Biochemist: Which surface of the target does the binder cover? The target is the C-terminal domain of FliG, a bacterial flagellar motor switch protein.

Its sequence is: MMFTFDDIARLTDREIQLILREVDTKDLATALKGAQPEMQDRIFSNVSERVSTMIKEEMEFSGPVRLSDVEEVQLRIVQTVRQLEEAGQITVVRGETQDVFV

The starting minibinder is: MEELTLEEVEEEIEEGKLHFKRYFAFKMALIEDHLEEAEKLAGKDEEGAKEQAELARMTVKALINGIKRYKEFQARMKAKKAAA

The predicted pose of the binder on its target:
Amino acid sequence: MMFTFDDIARLTDREIQLILREVDTKDLATALKGAQPEMQDRIFSNVSERVSTMIKEEMEFSGPVRLSDVEEVQLRIVQTVRQLEEAGQITVVRGETQDVFV
Amino acid sequence: MEELTLEEVEEEIEEGKLHFKRYFAFKMALIEDHLEEAEKLAGKDEEGAKEQAELARMTVKALINGIKRYKEFQARMKAKKAAA
């Protein structure tokens, strides 16, 4: 089962903040144009009002975008998430309860 | 042989400069957000404050790398301008 861009909404606030440090405003704005409302809300709740405004302005500024461009940017961000997961900095749950180990 | 006019090089320089200004402003705002949150949590949630401070520090490192990439971009444009 593939992890998609919209699945980022299920990560913790800290994990989303880690992802945000790796993306620029243009890429984030492009990715969000193709994202579910729930995913958009998760991003906006993890930034200040001023940063949220910057992102929304970039979304308006860039205008219509090609679906292929959106999908390419979303894939790049998902690859960043996979890198953070491999480094042990985030935990991706793929639809099952995760066992706790001590 | 590539034909790059001086006008085309100068347009690329301006586009790169605008993109870097937006990138810089975005990274600075994230840094400020993390530091402000760390201050709010200090004395209440010390682990949360430390996490926010570390996120700010990591964002500074990302910004430094972005500045290095912009300097490399400027060097490439200088070479292209000299060739035009």
């Amino acid at each position: 089962m593939m992890f998609t861009f919209d699945d980022i909404a299920r990560l913790t606030d800290r994990e989303i903040q880690l992802i945000l440090r790796e993306v620029d405003t243009k890429d984030l704005a492009t990715a969000l144009k193709g994202a579910q409302p729930e995913m958009q809300d998760r991003i906006f709740s993890n930034v200040s009002e001023r940063v949220s405004t910057m992102i929304k302005e970039e979304m308006e500024f860039s205008g219509p975008v090609r679906l292929s461009d959106v999908e390419e940017v979303q894939l790049r961000i998902v690859q960043t998430v996979r890198q953070l997961e491999e480094a042990g900095q985030i935990t991706v749950v793929r639809g099952e309860t995760q066992d706790v180990f001590v | 042989m590539e034909e790059l006019t001086l006008e085309e090089v100068e347009e690329e320089i301006e586009e790169g400069k605008l993109h870097f200004k937006r990138y810089f402003a975005f990274k600075m705002a994230l840094i400020e957000d993390h530091l402000e949150e760390a201050e709010k949590l200090a004395g209440k949630d010390e682990e949360g404050a430390k996490e926010q401070a570390e996120l700010a520090r990591m964002t500074v490192k990302a910004l430094i790398n972005g500045i290095k990439r912009y300097k490399e971009f400027q060097a490439r444009m200088k070479a292209k301008k000299a060739a035009a």

Structural biologist: A mostly helical face, running from target R14 to K26 and from V47 to F61, where charged side chains mix with hydrophobic ones such as V51 and M54. The binder lays its first two helices across it. All structures and outcomes here are computed, not measured. Each step is compared with the parent, the best design so far.

Biochemist: What happens with F to L at binder position 26?

Structural biologist: Computed binding goes down. The helix 1 phenylalanine rests against target D24, T25 and V51. Leucine trades D24 for M54 and I55, while binder K27 loses its hydrogen bond to the target R21 backbone. A flat ring may seat the helix better.

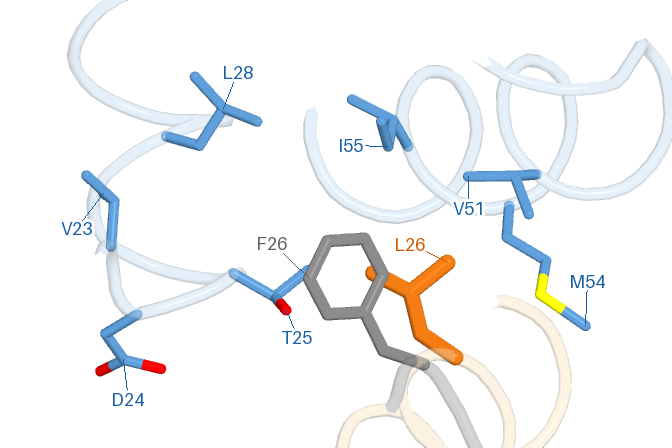
F to L at position 26 near target T25 and V51, with the old side chain gray, the new one orange and target residues blue. Throughout, dashed lines are the polar contacts of just the one model drawn; a bond that most other predictions lack is treated as absent in the text.

Biochemist: What about F to Y at position 26, A to T at 29, Q to N at 52 and A to L at 62?

Structural biologist: The set ranks worse, with no reliable placement on the target. It alters the parent's contacts from A29 to target M54 and from Q52 to target Q17, but no single swap can be blamed.

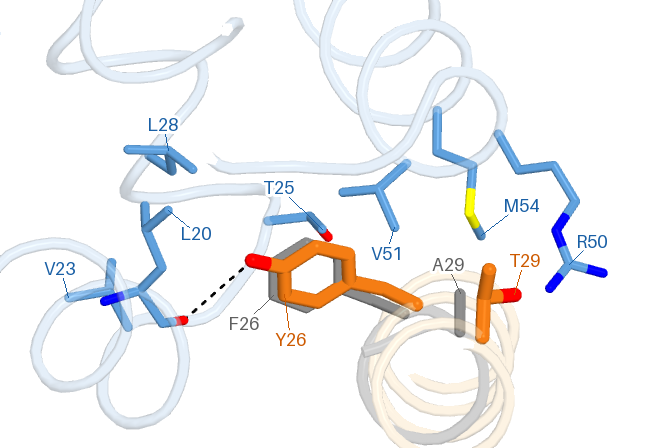
F to Y at position 26 and A to T at 29, near target T25, V51 and M54.

Biochemist: And E to D at position 54?

Structural biologist: That is predicted to be neutral. Neither acid at this helix 2 position keeps hold of the target, and the parent stays.

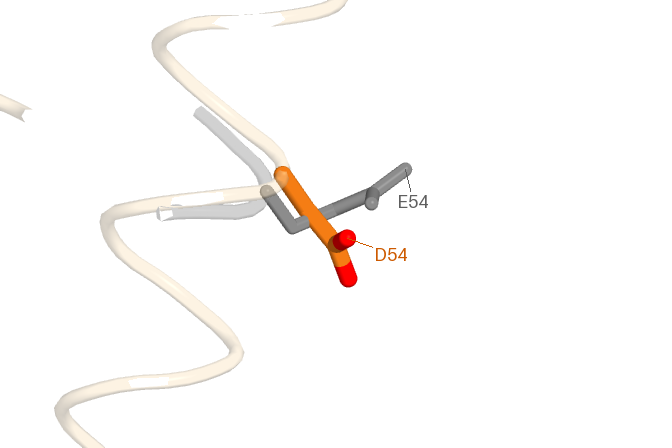
E to D at position 54, with no target residue close enough to draw.

Biochemist: How does D to Y at position 33 fare?

Structural biologist: It underperforms badly in silico. The helix 1 aspartate hydrogen-bonds to target S48 and forms a salt bridge with R50. The variant's docking is uncertain, but a bulky, uncharged ring cannot supply that bridge.

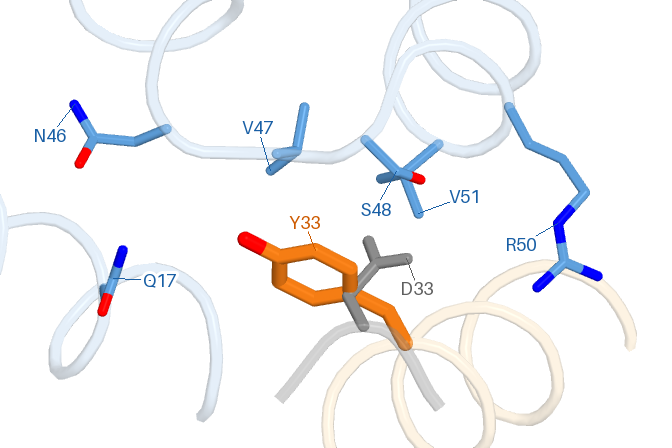
D to Y at position 33, near target S48 and R50.

Biochemist: What does R to I at position 22 do?

Structural biologist: It ranks worse. Arginine reaches from helix 1 to lie against target F61, whereas isoleucine only grazes E58. The short, branched chain probably lacks the reach and charge this spot suits.

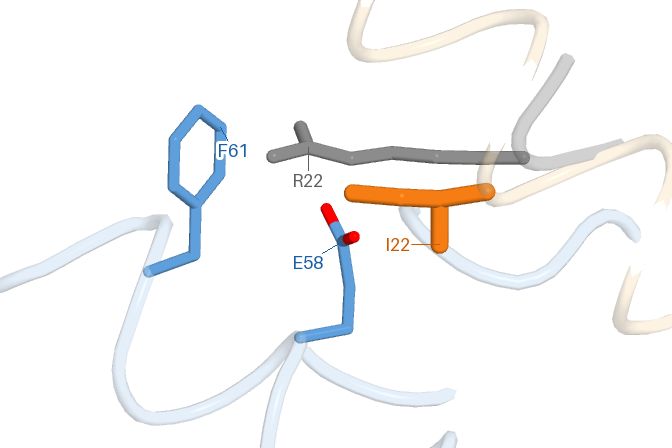
R to I at position 22, near target E58 and F61.

Biochemist: And L to N at position 30?

Structural biologist: The swap is predicted to be deleterious, and the binder's position becomes unclear. Leucine on helix 1 leans on target V51, a greasy neighbour that likely suits a polar amide poorly.

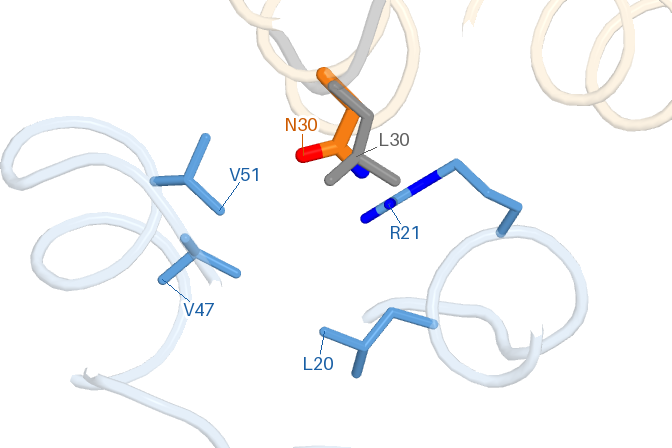
L to N at position 30, near target V47 and V51.

Biochemist: Suppose we combine R to L at position 22, F to Y at 26, Q to E at 52 and E to D at 54?

Structural biologist: Computed binding drops sharply, leaving no trustworthy structure. The swap at 54 is neutral alone, so suspicion falls on the others, whose original residues meet target F61, V51 and Q17.

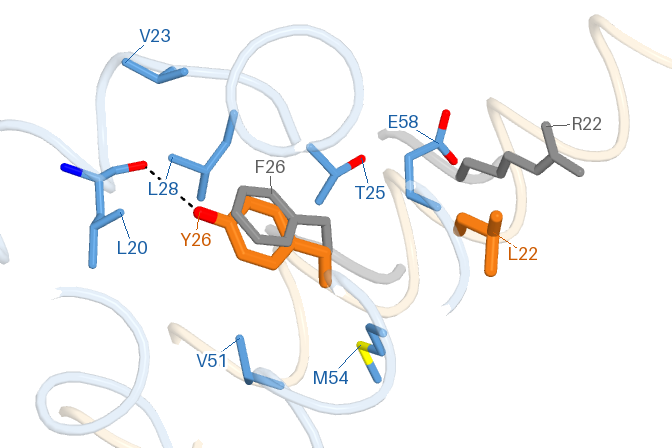
R to L at position 22 and F to Y at 26, near target T25, V51 and E58.

Biochemist: What about F to E at position 26?

Structural biologist: It ranks far worse. The new arrangement is uncertain, but replacing the ring would put a negative charge beside hydrophobic target V51 and acidic D24, presumably at a high cost.

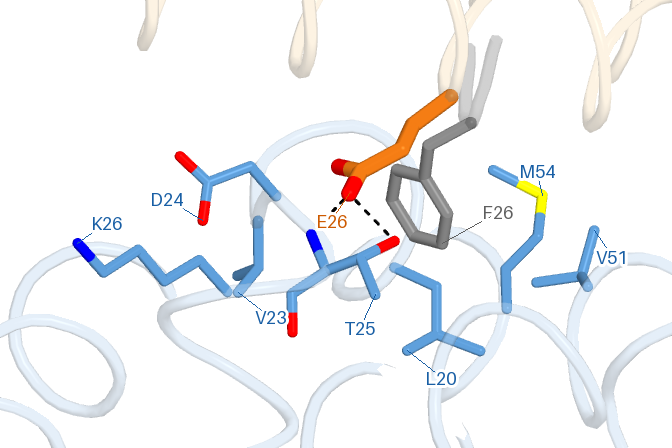
F to E at position 26, near target D24, T25 and V51.

Biochemist: And D to E at position 33?

Structural biologist: It underperforms in silico, with no dependable binding geometry. The charge survives, so aspartate's shorter length seems to matter for engaging target S48 and R50 together.

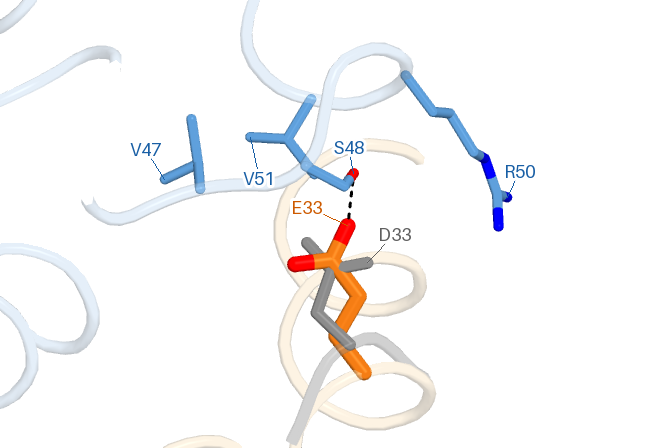
D to E at position 33, near target S48 and R50.

Biochemist: How about Q to L at position 52?

Structural biologist: Computed binding goes down. The helix 2 glutamine hydrogen-bonds to target Q17. Leucine's side chain cannot, and finds no lasting contact instead, which probably explains the loss.

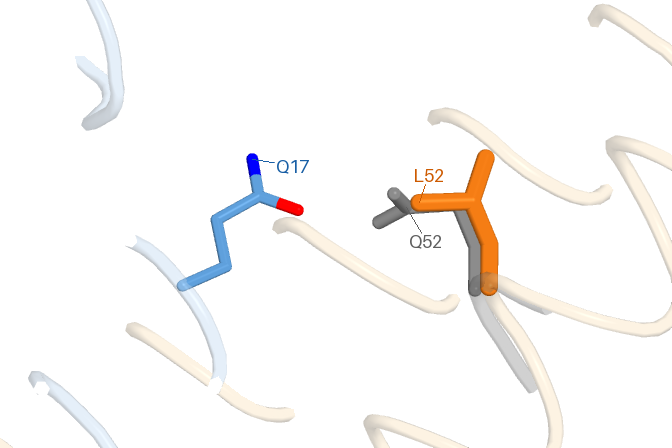
Q to L at position 52, near target Q17.

Biochemist: What comes of Y to F at position 23, K to A at 27, M to E at 58 and A to E at 62?

Structural biologist: Together they are predicted to be strongly deleterious, and the complex is poorly defined. Alanine cannot make K27's hydrogen bonds to the backbone of target R21 and V23, and M58's hydrophobic cover of target L18 gives way to a charge. Their shares cannot be separated.

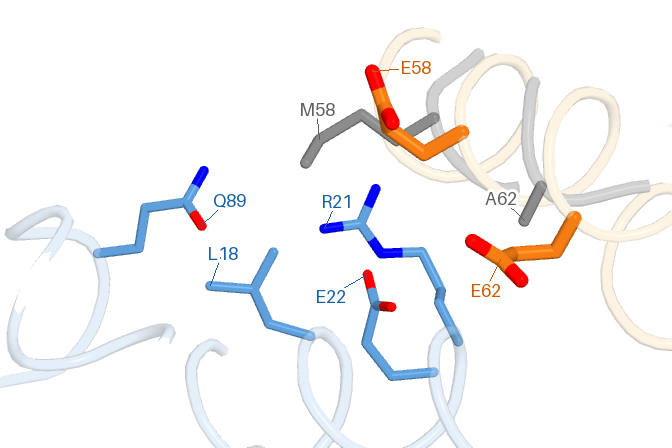
M to E at position 58 and A to E at 62, near target L18, R21 and E22.

Biochemist: And E to R at position 51?

Structural biologist: It ranks worse. Both residues on helix 2 sit against target R14, but arginine brings like charges together. Repulsion may also explain why binder H34 and L55 let go of target Q17.

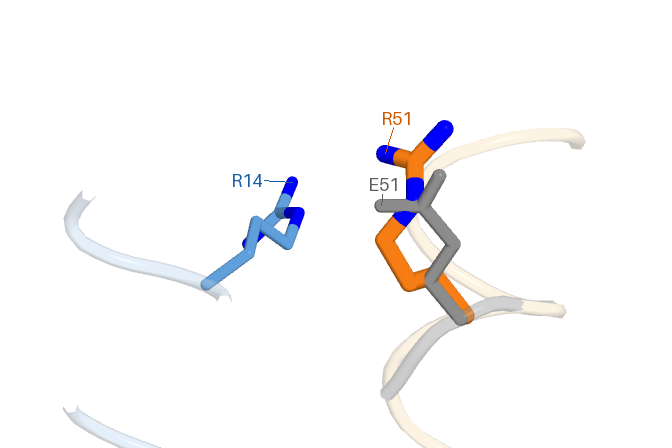
E to R at position 51, near target R14.

Biochemist: Take R to Q at position 22, K to V at 27, L to V at 30 and E to D at 32.

Structural biologist: Computed binding falls steeply, with no convincing docked structure. All four shorten helix 1 side chains that reach target F61, the R21 and V23 backbone, V51 and R50, respectively. The damage may be cumulative.

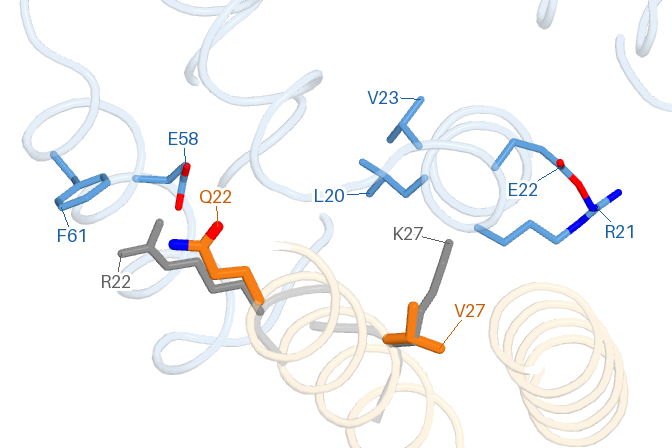
R to Q at position 22 and K to V at 27, laid onto the parent's pose near target R21, V23 and F61.

Biochemist: What does Y to N at position 23 give?

Structural biologist: It outperforms the parent by a wide margin in silico and replaces it. Tyrosine on helix 1 simply rests on target D24. Asparagine keeps that contact and adds a hydrogen bond to the target T25 backbone, while binder L18 now reaches target F61 and binder F26 leaves D24. The small amide plausibly lets the helix settle more snugly.

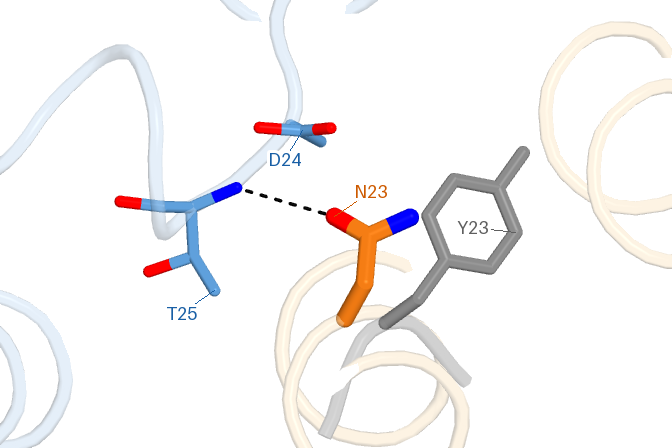
Y to N at position 23, near target D24 and T25.

Biochemist: From there, R to F at position 22?

Structural biologist: It ranks much worse. In this parent, arginine both lies against target F61 and forms a salt bridge with E58. Phenylalanine does neither, only brushing target T25, M54 and E58. As with isoleucine, hydrophobicity seems a poor substitute for a long, positive chain.

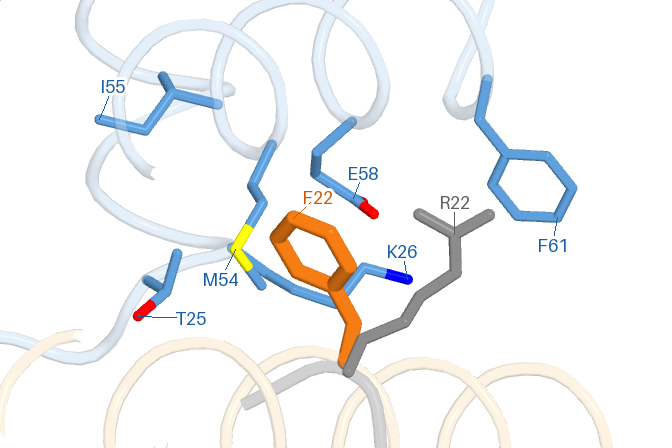
R to F at position 22, near target M54, E58 and F61.

Biochemist: And L to Y at position 30?

Structural biologist: Computed binding goes down. Tyrosine touches target L20, R21 and V47 and hydrogen-bonds to the Q17 backbone, but gives up leucine's contact with V51. Given the asparagine result too, a nonpolar fit against V51 may matter more than added contacts.

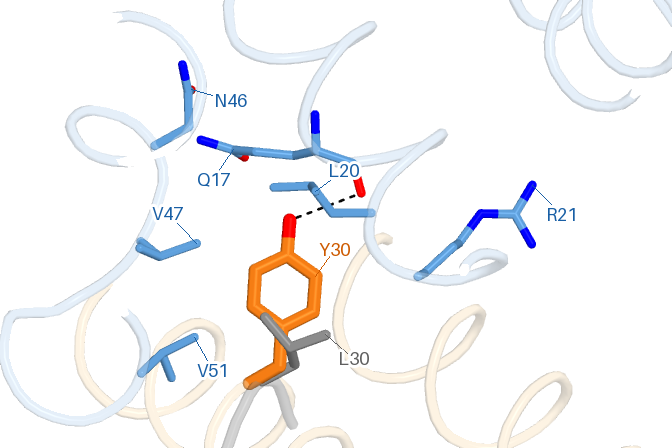
L to Y at position 30, near target Q17, L20, R21 and V51.

Biochemist: What about E to K at position 2, L to K at 4, F to Y at 26 and M to G at 58?

Structural biologist: The combination ranks better and becomes the parent. Positions 2 and 4 lie in a loop with no steady grip on the target before or after. Tyrosine keeps the ring against target T25, V51 and I55 and adds a hydrogen bond to the L20 backbone. Glycine on helix 2 gives up methionine's packing on target L18 and R21. This step alone cannot assign credit.

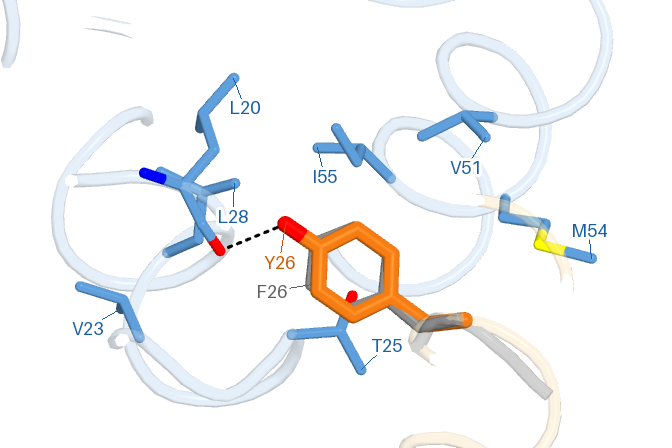
F to Y at position 26, near target L20, T25, V51 and I55.

Biochemist: And E to S at position 32?

Structural biologist: Computed binding is about unchanged, so the parent stays. Serine hardly reaches target R50, and glutamate's salt bridge is lost. Binder D33 also pairs with that arginine, perhaps making this bridge dispensable.

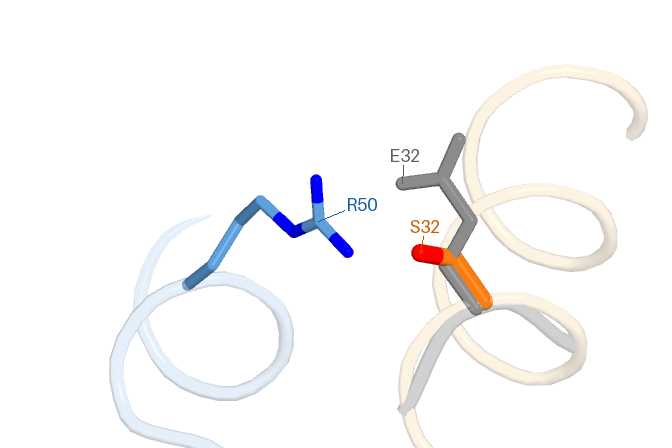
E to S at position 32, near target R50.

Biochemist: What happens with Y to F at position 26?

Structural biologist: It ranks about level, and tyrosine is kept. The ring still meets target T25, V51 and I55. The hydroxyl's bond to the target L20 backbone disappears, and binder K27 picks one up there. So the earlier gain probably comes from the swaps at 2, 4 or 58, though the contacts do not show how.

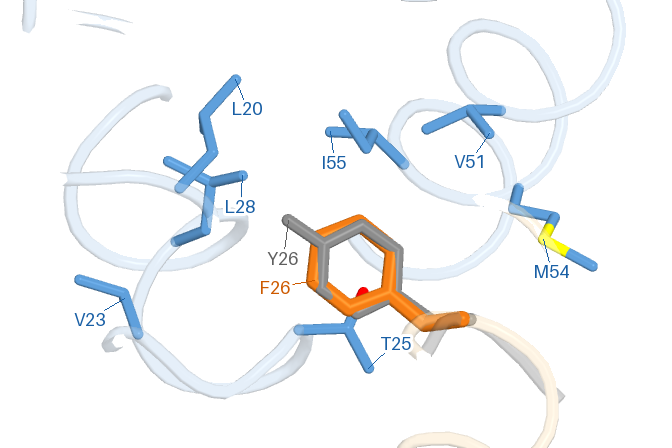
Y to F at position 26, near target L20, T25, V51 and I55.

Biochemist: Which design is best overall?

Structural biologist: The one carrying K2, K4, N23, Y26 and G58. It ranks far better than the start, with a confidently predicted interface.

Its sequence is: MKEKTLEEVEEEIEEGKLHFKRNFAYKMALIEDHLEEAEKLAGKDEEGAKEQAELARGTVKALINGIKRYKEFQARMKAKKAAA

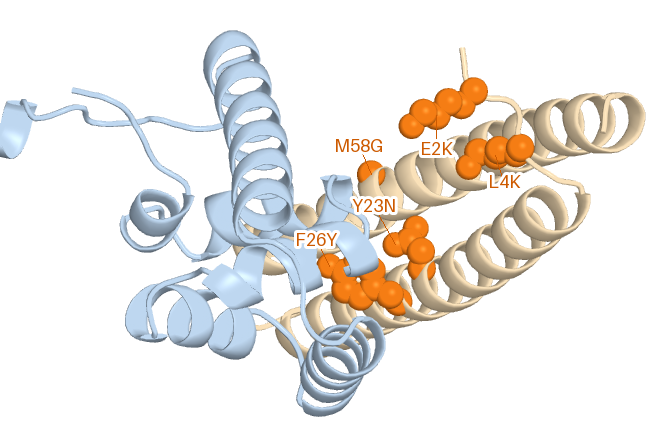
The final complex, with the target pale blue, the binder pale orange and side chains that differ from the start as orange spheres.

Biochemist: So what does this target want from a binder?

Structural biologist: On helix 1, the predictions favor asparagine at 23 for the target T25 backbone, an aromatic ring at 26 against target T25, V51 and I55, and leucine at 30 on V51. Around these, they favor arginine at 22 for target E58 and F61, and aspartate at 33 for S48 and R50. Binder K27 bonds to the target backbone, although it is never swapped alone. On helix 2, they favor glutamate at 51 beside target R14 and glutamine at 52 for Q17.

Binder positions 32 and 54 tolerate the swaps tried. The predictions argue against hydrophobic replacements at 22 or 52, leucine or an acid at 26, asparagine or tyrosine at 30, a larger residue at 33, and a positive charge facing target R14.